Student: How can an antibody grip a surface where acidic and basic side chains sit among aromatic and aliphatic ones? The target is a LytTR family DNA-binding domain-containing protein from an unclassified Chitinophaga.

Target sequence: MNDILFVEAMENYAAIHVPDRKIITHLTLKMLQEHLPATSFVQPHKSYLVAIDKINSIEGNTLYVGAFQIPVSKYQKEETLQRILHNRFLKR

Starting antibody Fv: VH: QVQLQQSGPELEKPGASVKISCKASGYTFDDYAINWVKQSHGKSLEWIGLIYADSGDTSYNQKFRGKATLTVDKSSSTAYMDLLSLTSEDSAVYFCARGPPPQGPLAYWGSGTPVTVSS VL: DIELTQSPAIMSASPGEKVTMTCSASSSIYDVHWYQQKSGTSPKRWIYDTSLLASGVPGRFSGSGSGNSYSLTISSVEAEDDATYYCQQNYSQPWTFGSGTKVEIK

Predicted starting complex, target first:
């Protein structure tokens, strides 16, 4: 749980990325969201769940999580930015 | 069901430009990136870059910066690649391919667009 | 750039033989993906995430490996397996492909 960097939905499975490896599951992103802390994860794109505290930076429509580049859909961008700002600067 | 239909073969002179199209159907175009891959005759595949259909943001293999330009037209669900300043080294088959963005394996491929650059 | 070296470049096999091909990465990576390409056609996703078979791929195919070294094995080749197999990494951009292993079935 605490090691999760991000989750990526593939058409037939989800990949849970942790440091140095990934875990394959048949659970959907929606089912994984129900089991993950809602305050700790953001969905910047319908195919991705990202641990907020693992985001290195945002540039344009891209989140950088370690070496990975995660897209931010235009429909989710404002909410994604607000979630990141609240987590990092307003969370006390 | 998922189909990527590419434009037909091109024969061009050195120094010209060409624009290759890749029309997507059978899925929501905005949800995926389109990747472009070059295959020279008798050689391996080279990743050119990708474009996110939603935002139009691109990522390029440095080898192809200045050679290839990727664009999308969301209203027609079509991705484009422009190849500039053609030389004989640009003669190849060019594929568009879709994978789960951005790190997924390329699950669906177009039929390929041959480009021949004559002397 | 991470270079993927495939070996052998070409191999021949008779139906029923076991074949194994390798893909070596110039630095450690997460996974490789394998594509099958028959002459005159587009590549097809064959094995992804090192060991997962794409839809419709026969069970005689398997993939394994980690770090720098990966392999694709066909437990008992059939005539339809005559193709070129490419490995690919998408761990570090630019994403790269191996040069291919051509399997010829006698």
């Amino acid at each position: 749980m605490n090691d999760i960097l991000f989750v990526e939905a593939m058409e037939n499975y989800a990949a849970i990325h942790v440091p140095d490896r990934k875990i394959i599951t048949h659970l959907t992103l929606k089912m994984l969201q129900e089991h993950l802390p809602a305050t700790s994860f953001v969905q910047p794109h319908k195919s991705y769940l990202v641990a907020i505290d693992k985001i290195n930076s945002i540039e344009g429509n891209t989140l950088y999580v370690g070496a990975f580049q995660i897209p931010v859909s235009k429909y989710q961008k404002e909410e994604t930015l607000q979630r990141i700002l609240h987590n990092r600067f307003l969370k006390r | 069901q998922v189909q990527l239909q590419q434009s037909g073969p091109e024969l061009e002179k050195p120094g010209a430009s060409v624009k290759i199209s890749c029309k997507a159907s059978g899925y929501t175009f905005d949800d995926y990136a389109i990747n472009w891959v070059k295959q020279s005759h008798g050689k391996s595949l080279e990743w050119i870059g990708l474009i996110y259909a939603d935002s139009g943001d691109t990522s390029y293999n440095q080898k192809f910066r200045g050679k290839a330009t990727l664009t999308v037209d969301k209203s027609s669900s079509t991705a484009y690649m422009d190849l500039l300043s053609l030389t004989s080294e640009d003669s190849a088959v060019y594929f568009c391919a879709r994978g789960p963005p951005p790190q997924g394996p390329l699950a669906y491929w177009g039929s390929g667009t041959p480009v021949t650059v004559s002397s | 750039d991470i270079e993927l070296t495939q070996s052998p470049a070409i191999m021949s096999a008779s139906p029923g033989e076991k074949v194994t091909m390798t893909c070596s990465a110039s630095s450690s990576i997460y996974d490789v993906h394998w594509y099958q390409q028959k002459s005159g056609t587009s590549p097809k996703r064959w094995i992804y995430d090192t060991s997962l078979l794409a839809s419709g791929v026969p069970g005689r195919f398997s993939g394994s490996g980690s770090g720098n070294s990966y392999s694709l094995t066909i437990s008992s080749v059939e005539a339809e397996d005559d193709a070129t197999y490419y490995c690919q990494q998408n761990y570090s951009q630019p994403w790269t492909f191996g040069s291919g292993t051509k399997v010829e079935i006698k």

Tutor: It has to cover nonpolar patches while finding partners for the polar groups it buries. Every structure and outcome here is computed, with no experimental support. H: and L: mark the binder's heavy and light chains, numbered sequentially, and unprefixed residues are the target's. Each variant is built on and compared with the best design so far, and only improvements carry forward.

Student: Would you expect H:p.Gln103Leu to help this binder engage the target?

Tutor: No, it should hinder engagement. H:Gln103 in CDR-H3 only grazes Glu8, Tyr48 and the strand from Phe68 to Ile70. The leucine variant cannot be placed reliably, so contacts don't explain the loss.

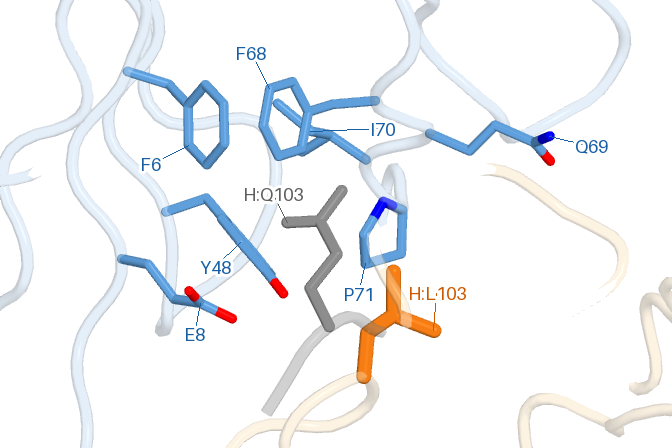
H:p.Gln103Leu near Phe6, Tyr48 and Gln69, with the old side chain gray, the new one orange and target residues blue. Dashes in these pictures mark polar contacts in a single prediction; the text follows the consensus of the predictions, so the two can differ.

Student: Tell me if H:p.Pro101Ser compromises binding.

Tutor: It is predicted to strengthen it, so we keep it. This CDR-H3 proline rested on Tyr48, whereas serine lies against Glu8 and hydrogen-bonds to it. Giving that carboxylate a donor, which proline lacks, probably helps. H:Pro102 also gains contact with His45, though L:Asp31 loses its packing against Lys22.

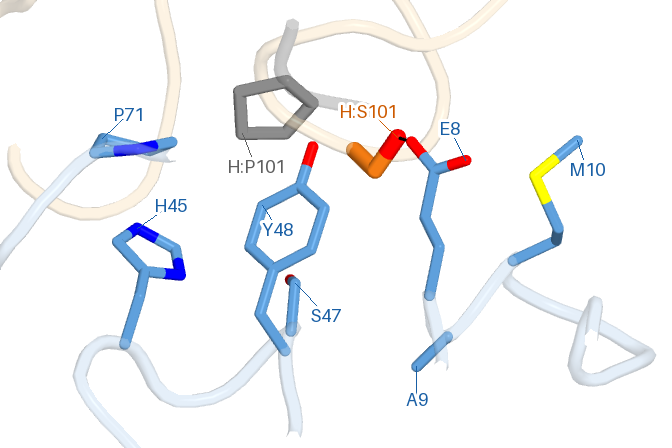
H:p.Pro101Ser near Glu8, His45 and Tyr48.

Student: What is the expected binding outcome of H:p.Pro102Tyr/L:p.Tyr30Lys?

Tutor: Probably greatly diminished binding. H:Pro102 fitted against His45, Tyr48 and Pro71. In CDR-L1, L:Tyr30 covered His17, Asp20, Arg21 and Phe68 and bonded to the Val18 backbone. The variant has no dependable bound arrangement, and neither replacement can be singled out.

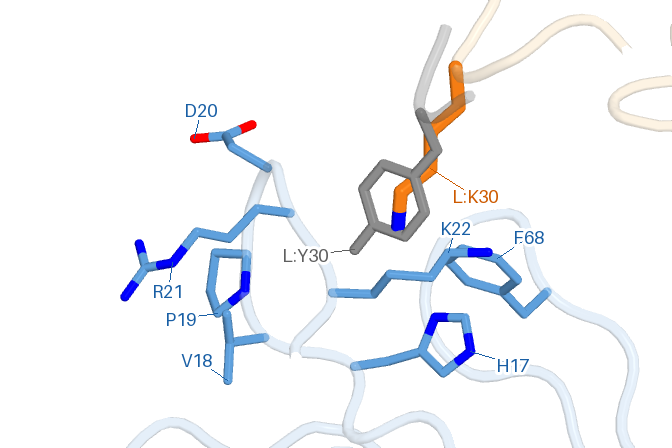
L:p.Tyr30Lys near His17, Asp20, Arg21 and Phe68.

Student: Would you expect H:p.Pro102Val to help?

Tutor: No, modelled engagement is weaker. Valine still meets His45 and Tyr48 but misses Pro71. Despite new contacts elsewhere with Met10, Glu11 and Gln69, the hydrogen bonds from H:Asp31 to His45 and from H:Asp54 to Lys74 disappear. Proline's ring may both fit this patch and set the loop's shape.

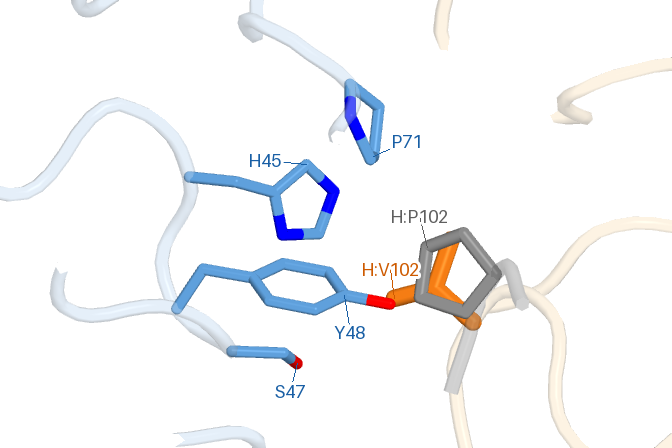
H:p.Pro102Val near His45, Tyr48 and Pro71.

Student: Tell me if H:p.Ser55Thr compromises binding.

Tutor: It doesn't; predicted binding improves, and threonine stays. Both residues lean on Asn61 from CDR-H2, so the contacts show no clear cause. The added methyl might make the fit snugger.

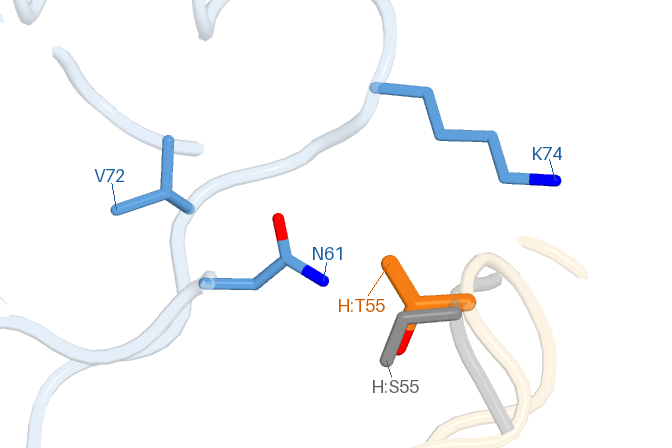
H:p.Ser55Thr near Asn61, Val72 and Lys74.

Student: What is the expected outcome of H:p.Thr55Ser/H:p.Pro100Thr/L:p.Gln93Pro?

Tutor: Probably unchanged binding, so none is kept. Returning to serine loosens contact with Asn61, while H:Thr100 covers Met10 and Glu11 as proline did. In CDR-L3, either residue at L:93 only brushes Gln69. Opposing effects could be cancelling.

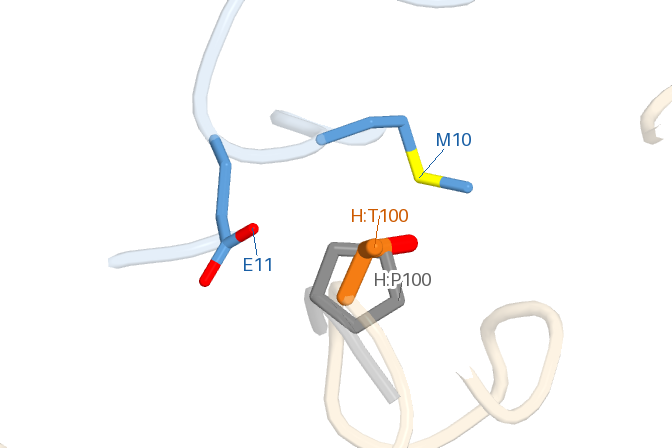
H:p.Pro100Thr beside Met10 and Glu11.

Student: Would you expect H:p.Gly104Pro/H:p.Tyr108Asn to help engagement?

Tutor: No, it should hinder it severely. H:Tyr108 lay against Glu11 and hydrogen-bonded to it, but the shorter asparagine makes no lasting contact. H:Pro104 loses glycine's faint touch on Glu8 and Met10, and the neighbouring H:Gln103 backbone loses a bond to Tyr48. Lost reach, a constrained loop or both could be responsible.

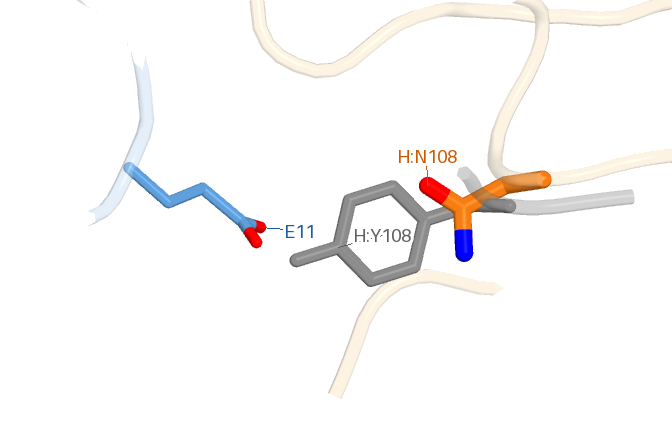
H:p.Tyr108Asn beside Glu11.

Student: Tell me if H:p.Gln103Met/L:p.Gln93Arg compromises binding.

Tutor: No, computed binding strengthens, and both carry forward. H:Met103 gives up glutamine's hydrogen bond to the Gln69 backbone but settles against Phe6 and Tyr48, keeping its own backbone bond to Tyr48. Flexible, sulfur-containing methionine suits aromatic surfaces. L:Arg93 only skims Gln69, as glutamine did, so methionine seems the likelier contributor, though neither replacement is tested alone.

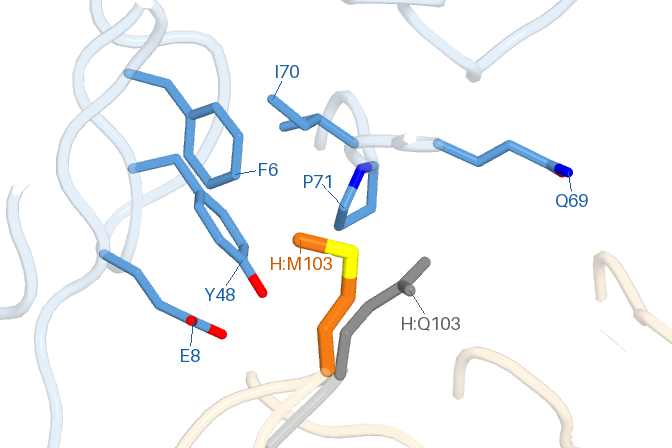
H:p.Gln103Met near Phe6, Tyr48 and Gln69.

Student: What should we expect from H:p.Tyr52Leu/H:p.Pro100Ile/H:p.Met103Trp?

Tutor: Predicted binding falls sharply. In CDR-H2, leucine scarcely reaches Pro71, where H:Tyr52 rested. H:Trp103 contacts Tyr48 and Pro71 but forfeits Phe6 and the backbone bond to Tyr48, perhaps because of its rigid bulk. H:Ile100 retains Met10 and Glu11. Light-chain contacts also shift, and the blame cannot be apportioned.

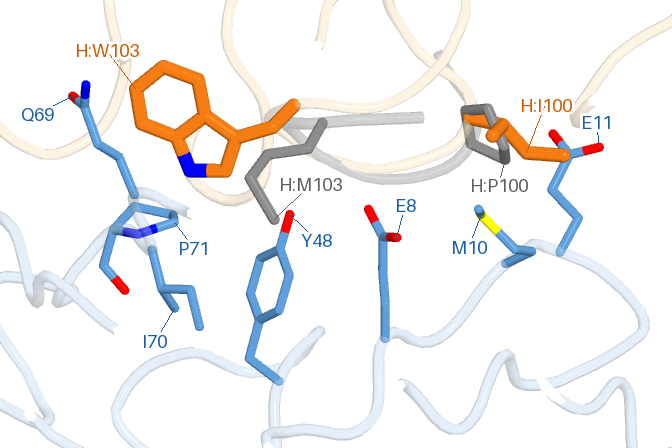
H:p.Met103Trp/H:p.Pro100Ile near Met10, Glu11, Tyr48 and Pro71.

Student: Would you expect L:p.Tyr48Leu to help?

Tutor: No, modelled engagement seems unaffected, and the variant is set aside. This framework tyrosine rested on Tyr13, which leucine hardly reaches, and L:Asp49 loses its packing against Lys22. New polar links may compensate: hydrogen bonds from H:Asp30 to Tyr75 and from the H:Gly104 backbone to Glu8, and a salt bridge from L:Arg45 to Glu11.

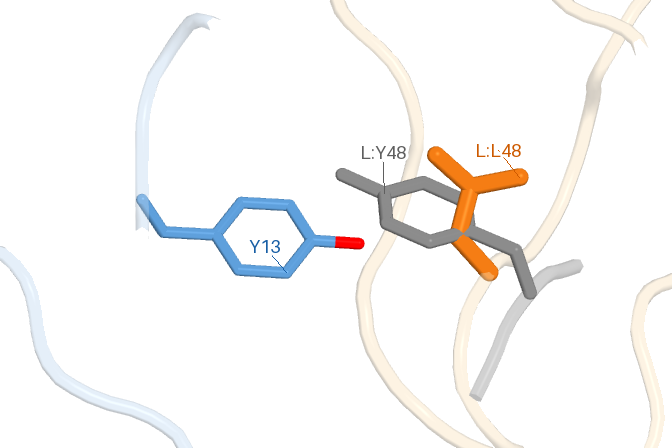
L:p.Tyr48Leu beside Tyr13.

Student: Tell me if H:p.Asp31Ala/L:p.Tyr91Trp/L:p.Arg93Tyr compromises binding.

Tutor: Yes, predicted binding is badly compromised. In CDR-H1, alanine still touches Lys46 but loses aspartate's salt bridge to it and the backbone bond to His45. In CDR-L3, L:Trp91 adds Ala67 to the Phe68 contact, and L:Tyr93 settles on Gln69. The lost charge pair may outweigh that extra surface, although packing on Lys74 and Tyr13 also suffers and no replacement is isolated.

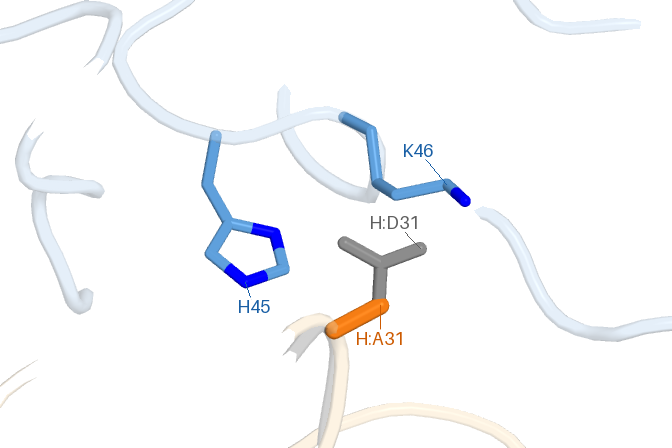
H:p.Asp31Ala beside His45 and Lys46.

Student: What is the expected binding outcome of L:p.Asp49Trp?

Tutor: Probably diminished binding. This CDR-L2 aspartate hydrogen-bonded to Tyr13 and formed a salt bridge with Lys22. Tryptophan spreads over Met10, Ala14, Ala15, Lys22 and Ile24 but makes neither polar link, and L:Tyr48 slips off Tyr13. Broader coverage apparently cannot replace matched polar chemistry here.

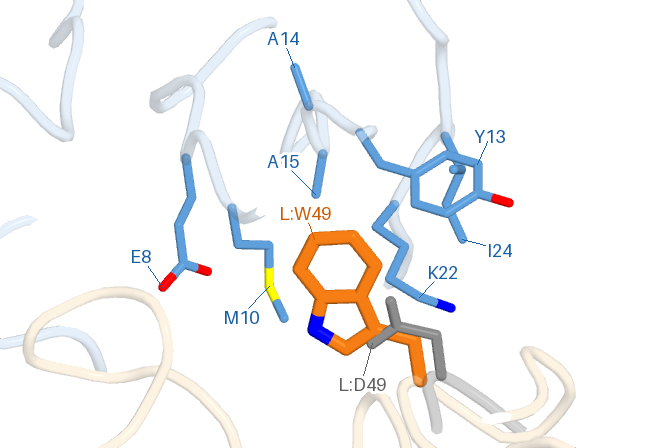
L:p.Asp49Trp near Met10, Tyr13, Lys22 and Ile24.

Student: Would you expect H:p.Pro102Asp to help engagement?

Tutor: No, it should hinder it greatly. Aspartate keeps Pro71 but loses His45 and Tyr48. Glu11 also loses its salt bridge with H:Arg98 and packing with H:Tyr108, although it gains L:Arg45. Burying a carboxylate against these rings is probably costly, and removing proline may loosen the loop.

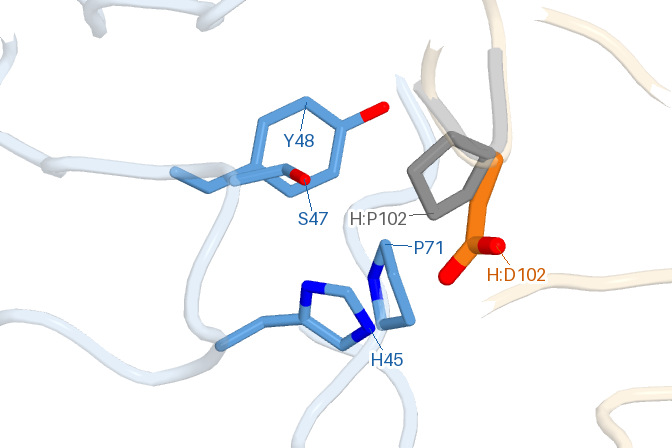
H:p.Pro102Asp near His45, Tyr48 and Pro71.

Student: Tell me if H:p.Asp54Leu/H:p.Ser101Ile/L:p.Asp31Ile compromises binding.

Tutor: Yes, the predicted loss is large. H:Asp54 bonded to the Lys74 backbone, H:Ser101 bonded to Glu8, and L:Asp31 paired with the charge of Lys22. Hydrocarbon side chains can do none of this, which is a plausible cause, but there is no trustworthy model of the new complex to inspect.

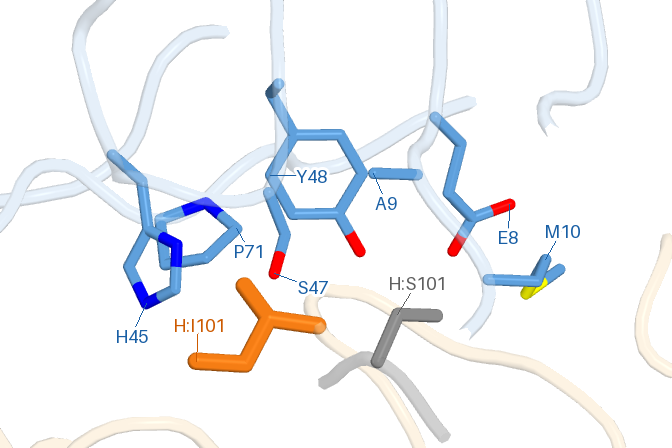
H:p.Ser101Ile laid onto the earlier design's pose, near Glu8, Met10 and Tyr48.

Student: What is the expected outcome of H:p.Asp31Glu/H:p.Tyr52Arg?

Tutor: Probably much weaker binding. Glutamate preserves the links to His45 and Lys46, while arginine keeps Pro71 and adds bonds to the Asn61 and Val72 backbones. These local contacts don't explain the drop. Farther away, H:Met103 leaves Phe6 and L:Asp49 loses packing against Tyr13, which may reflect a shifted fit.

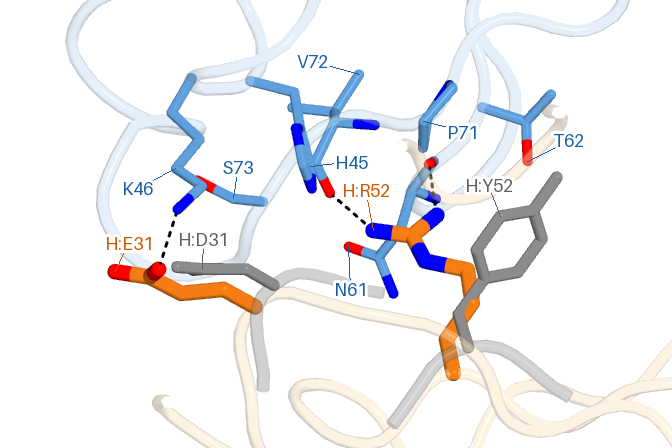
H:p.Tyr52Arg/H:p.Asp31Glu near His45, Lys46, Asn61, Pro71 and Val72.

Student: Would you expect H:p.Asp57Glu/L:p.Leu52Gly/L:p.Arg93Pro to help?

Tutor: No, modelled engagement is far poorer. In CDR-H2, H:Glu57 keeps the hydrogen bond to Asn61 and adds packing and a bond to its backbone. But glycine removes the CDR-L2 side chain that covered Ile24, L:Asp49 loses packing against Tyr13, and L:Pro93 drops the faint Gln69 contact. Uncovering Ile24 is one possible cause among these.

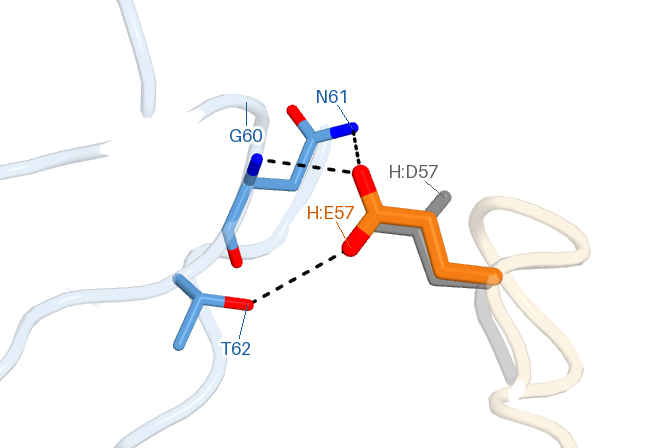
H:p.Asp57Glu near Gly60, Asn61 and Thr62.

Student: Tell me if H:p.Pro102Thr/H:p.Gly104Phe/L:p.Arg93Ser compromises binding.

Tutor: Yes, computed binding suffers heavily, and no convincing complex emerges. The variant removes the proline that fitted His45, Tyr48 and Pro71, and puts a large ring where glycine skimmed Glu8 and Met10. Either could distort CDR-H3. L:Arg93 had little contact to lose, though its share is unknown.

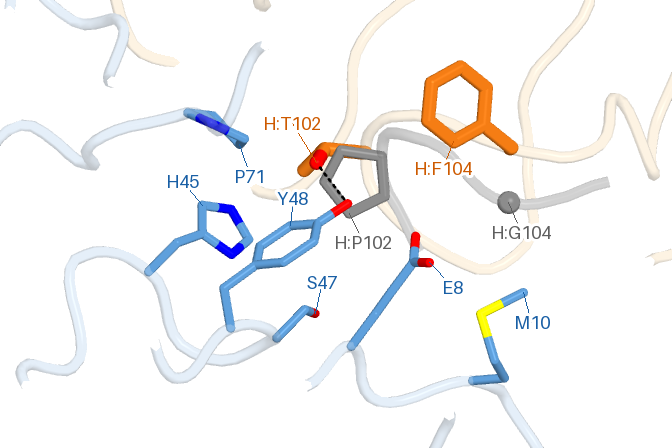
H:p.Pro102Thr/H:p.Gly104Phe near Glu8, Met10, His45, Tyr48 and Pro71.

Student: What is the expected binding outcome of L:p.Tyr30Leu/L:p.Tyr48Leu/L:p.Asn90Arg?

Tutor: Probably improved binding, and all three are kept. L:Leu30 retains Asp20 and Arg21 but gives up His17, Phe68 and the bond to Val18. L:Leu48 hardly reaches Tyr13, and neither residue at L:90 in CDR-L3 holds a target contact. The links to Tyr75, Glu8 and Glu11 seen with L:p.Tyr48Leu reappear, but that replacement alone was neutral. The gain therefore seems to need one or both of the others, for reasons the contacts don't reveal.

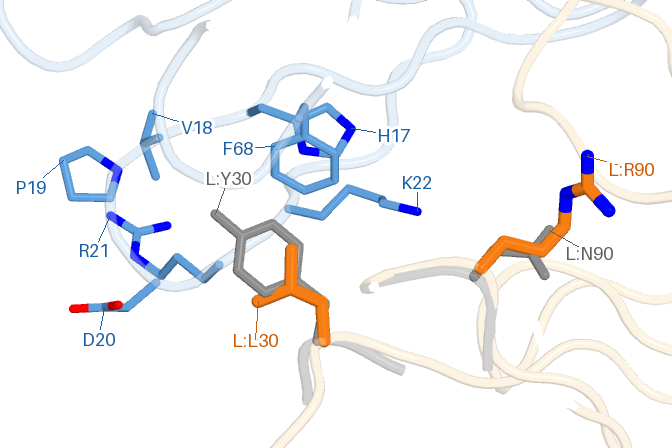
L:p.Tyr30Leu/L:p.Asn90Arg near His17, Asp20, Arg21 and Phe68.

Student: Which design comes out best overall?

Tutor: The one carrying H:p.Ser55Thr/H:p.Pro101Ser/H:p.Gln103Met and L:p.Tyr30Leu/L:p.Tyr48Leu/L:p.Asn90Arg/L:p.Gln93Arg. It is predicted to bind far better than the start, with a confidently modelled interface.

Its sequence is: VH: QVQLQQSGPELEKPGASVKISCKASGYTFDDYAINWVKQSHGKSLEWIGLIYADTGDTSYNQKFRGKATLTVDKSSSTAYMDLLSLTSEDSAVYFCARGPSPMGPLAYWGSGTPVTVSS VL: DIELTQSPAIMSASPGEKVTMTCSASSSILDVHWYQQKSGTSPKRWILDTSLLASGVPGRFSGSGSGNSYSLTISSVEAEDDATYYCQQRYSRPWTFGSGTKVEIK

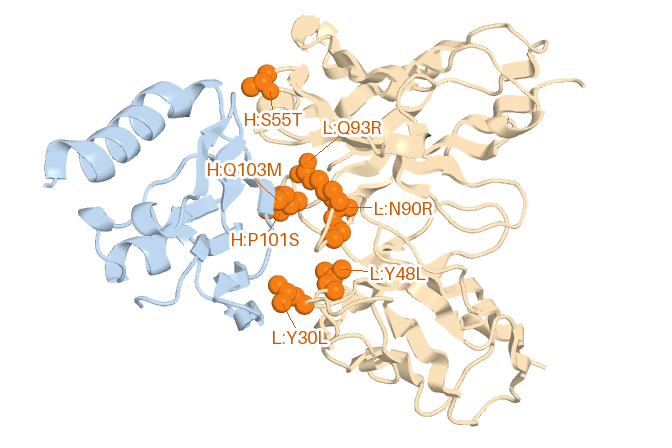
The whole final complex, with the target pale blue, the binder pale orange and side chains that differ from the start as orange spheres.

Student: So what does this target want from a binder?

Tutor: The predictions favor a closely fitted CDR-H3: a small hydrogen-bond donor at H:101 for Glu8, proline at H:102 against His45, Tyr48 and Pro71, and probably flexible methionine at H:103 for Phe6 and Tyr48. Single replacements also support threonine at H:55 beside Asn61, and aspartate at L:49 for Tyr13 and Lys22.

Around these, the models pair acidic H:Asp31 and L:Asp31 with Lys46 and Lys22, and surround Glu11 with H:Arg98, L:Arg45 and H:Tyr108. H:Asp54 bonds to the Lys74 backbone, H:Tyr52 covers Pro71, and L:Leu52 covers Ile24. Their individual worth is less certain, since none is changed alone.

The predictions argue against replacing H:Pro102, putting leucine at H:103, or trading matched polar partners for hydrophobic bulk, and more tentatively against enlarging H:Gly104. Added contacts are not enough, since several variants gain them and still lose predicted binding.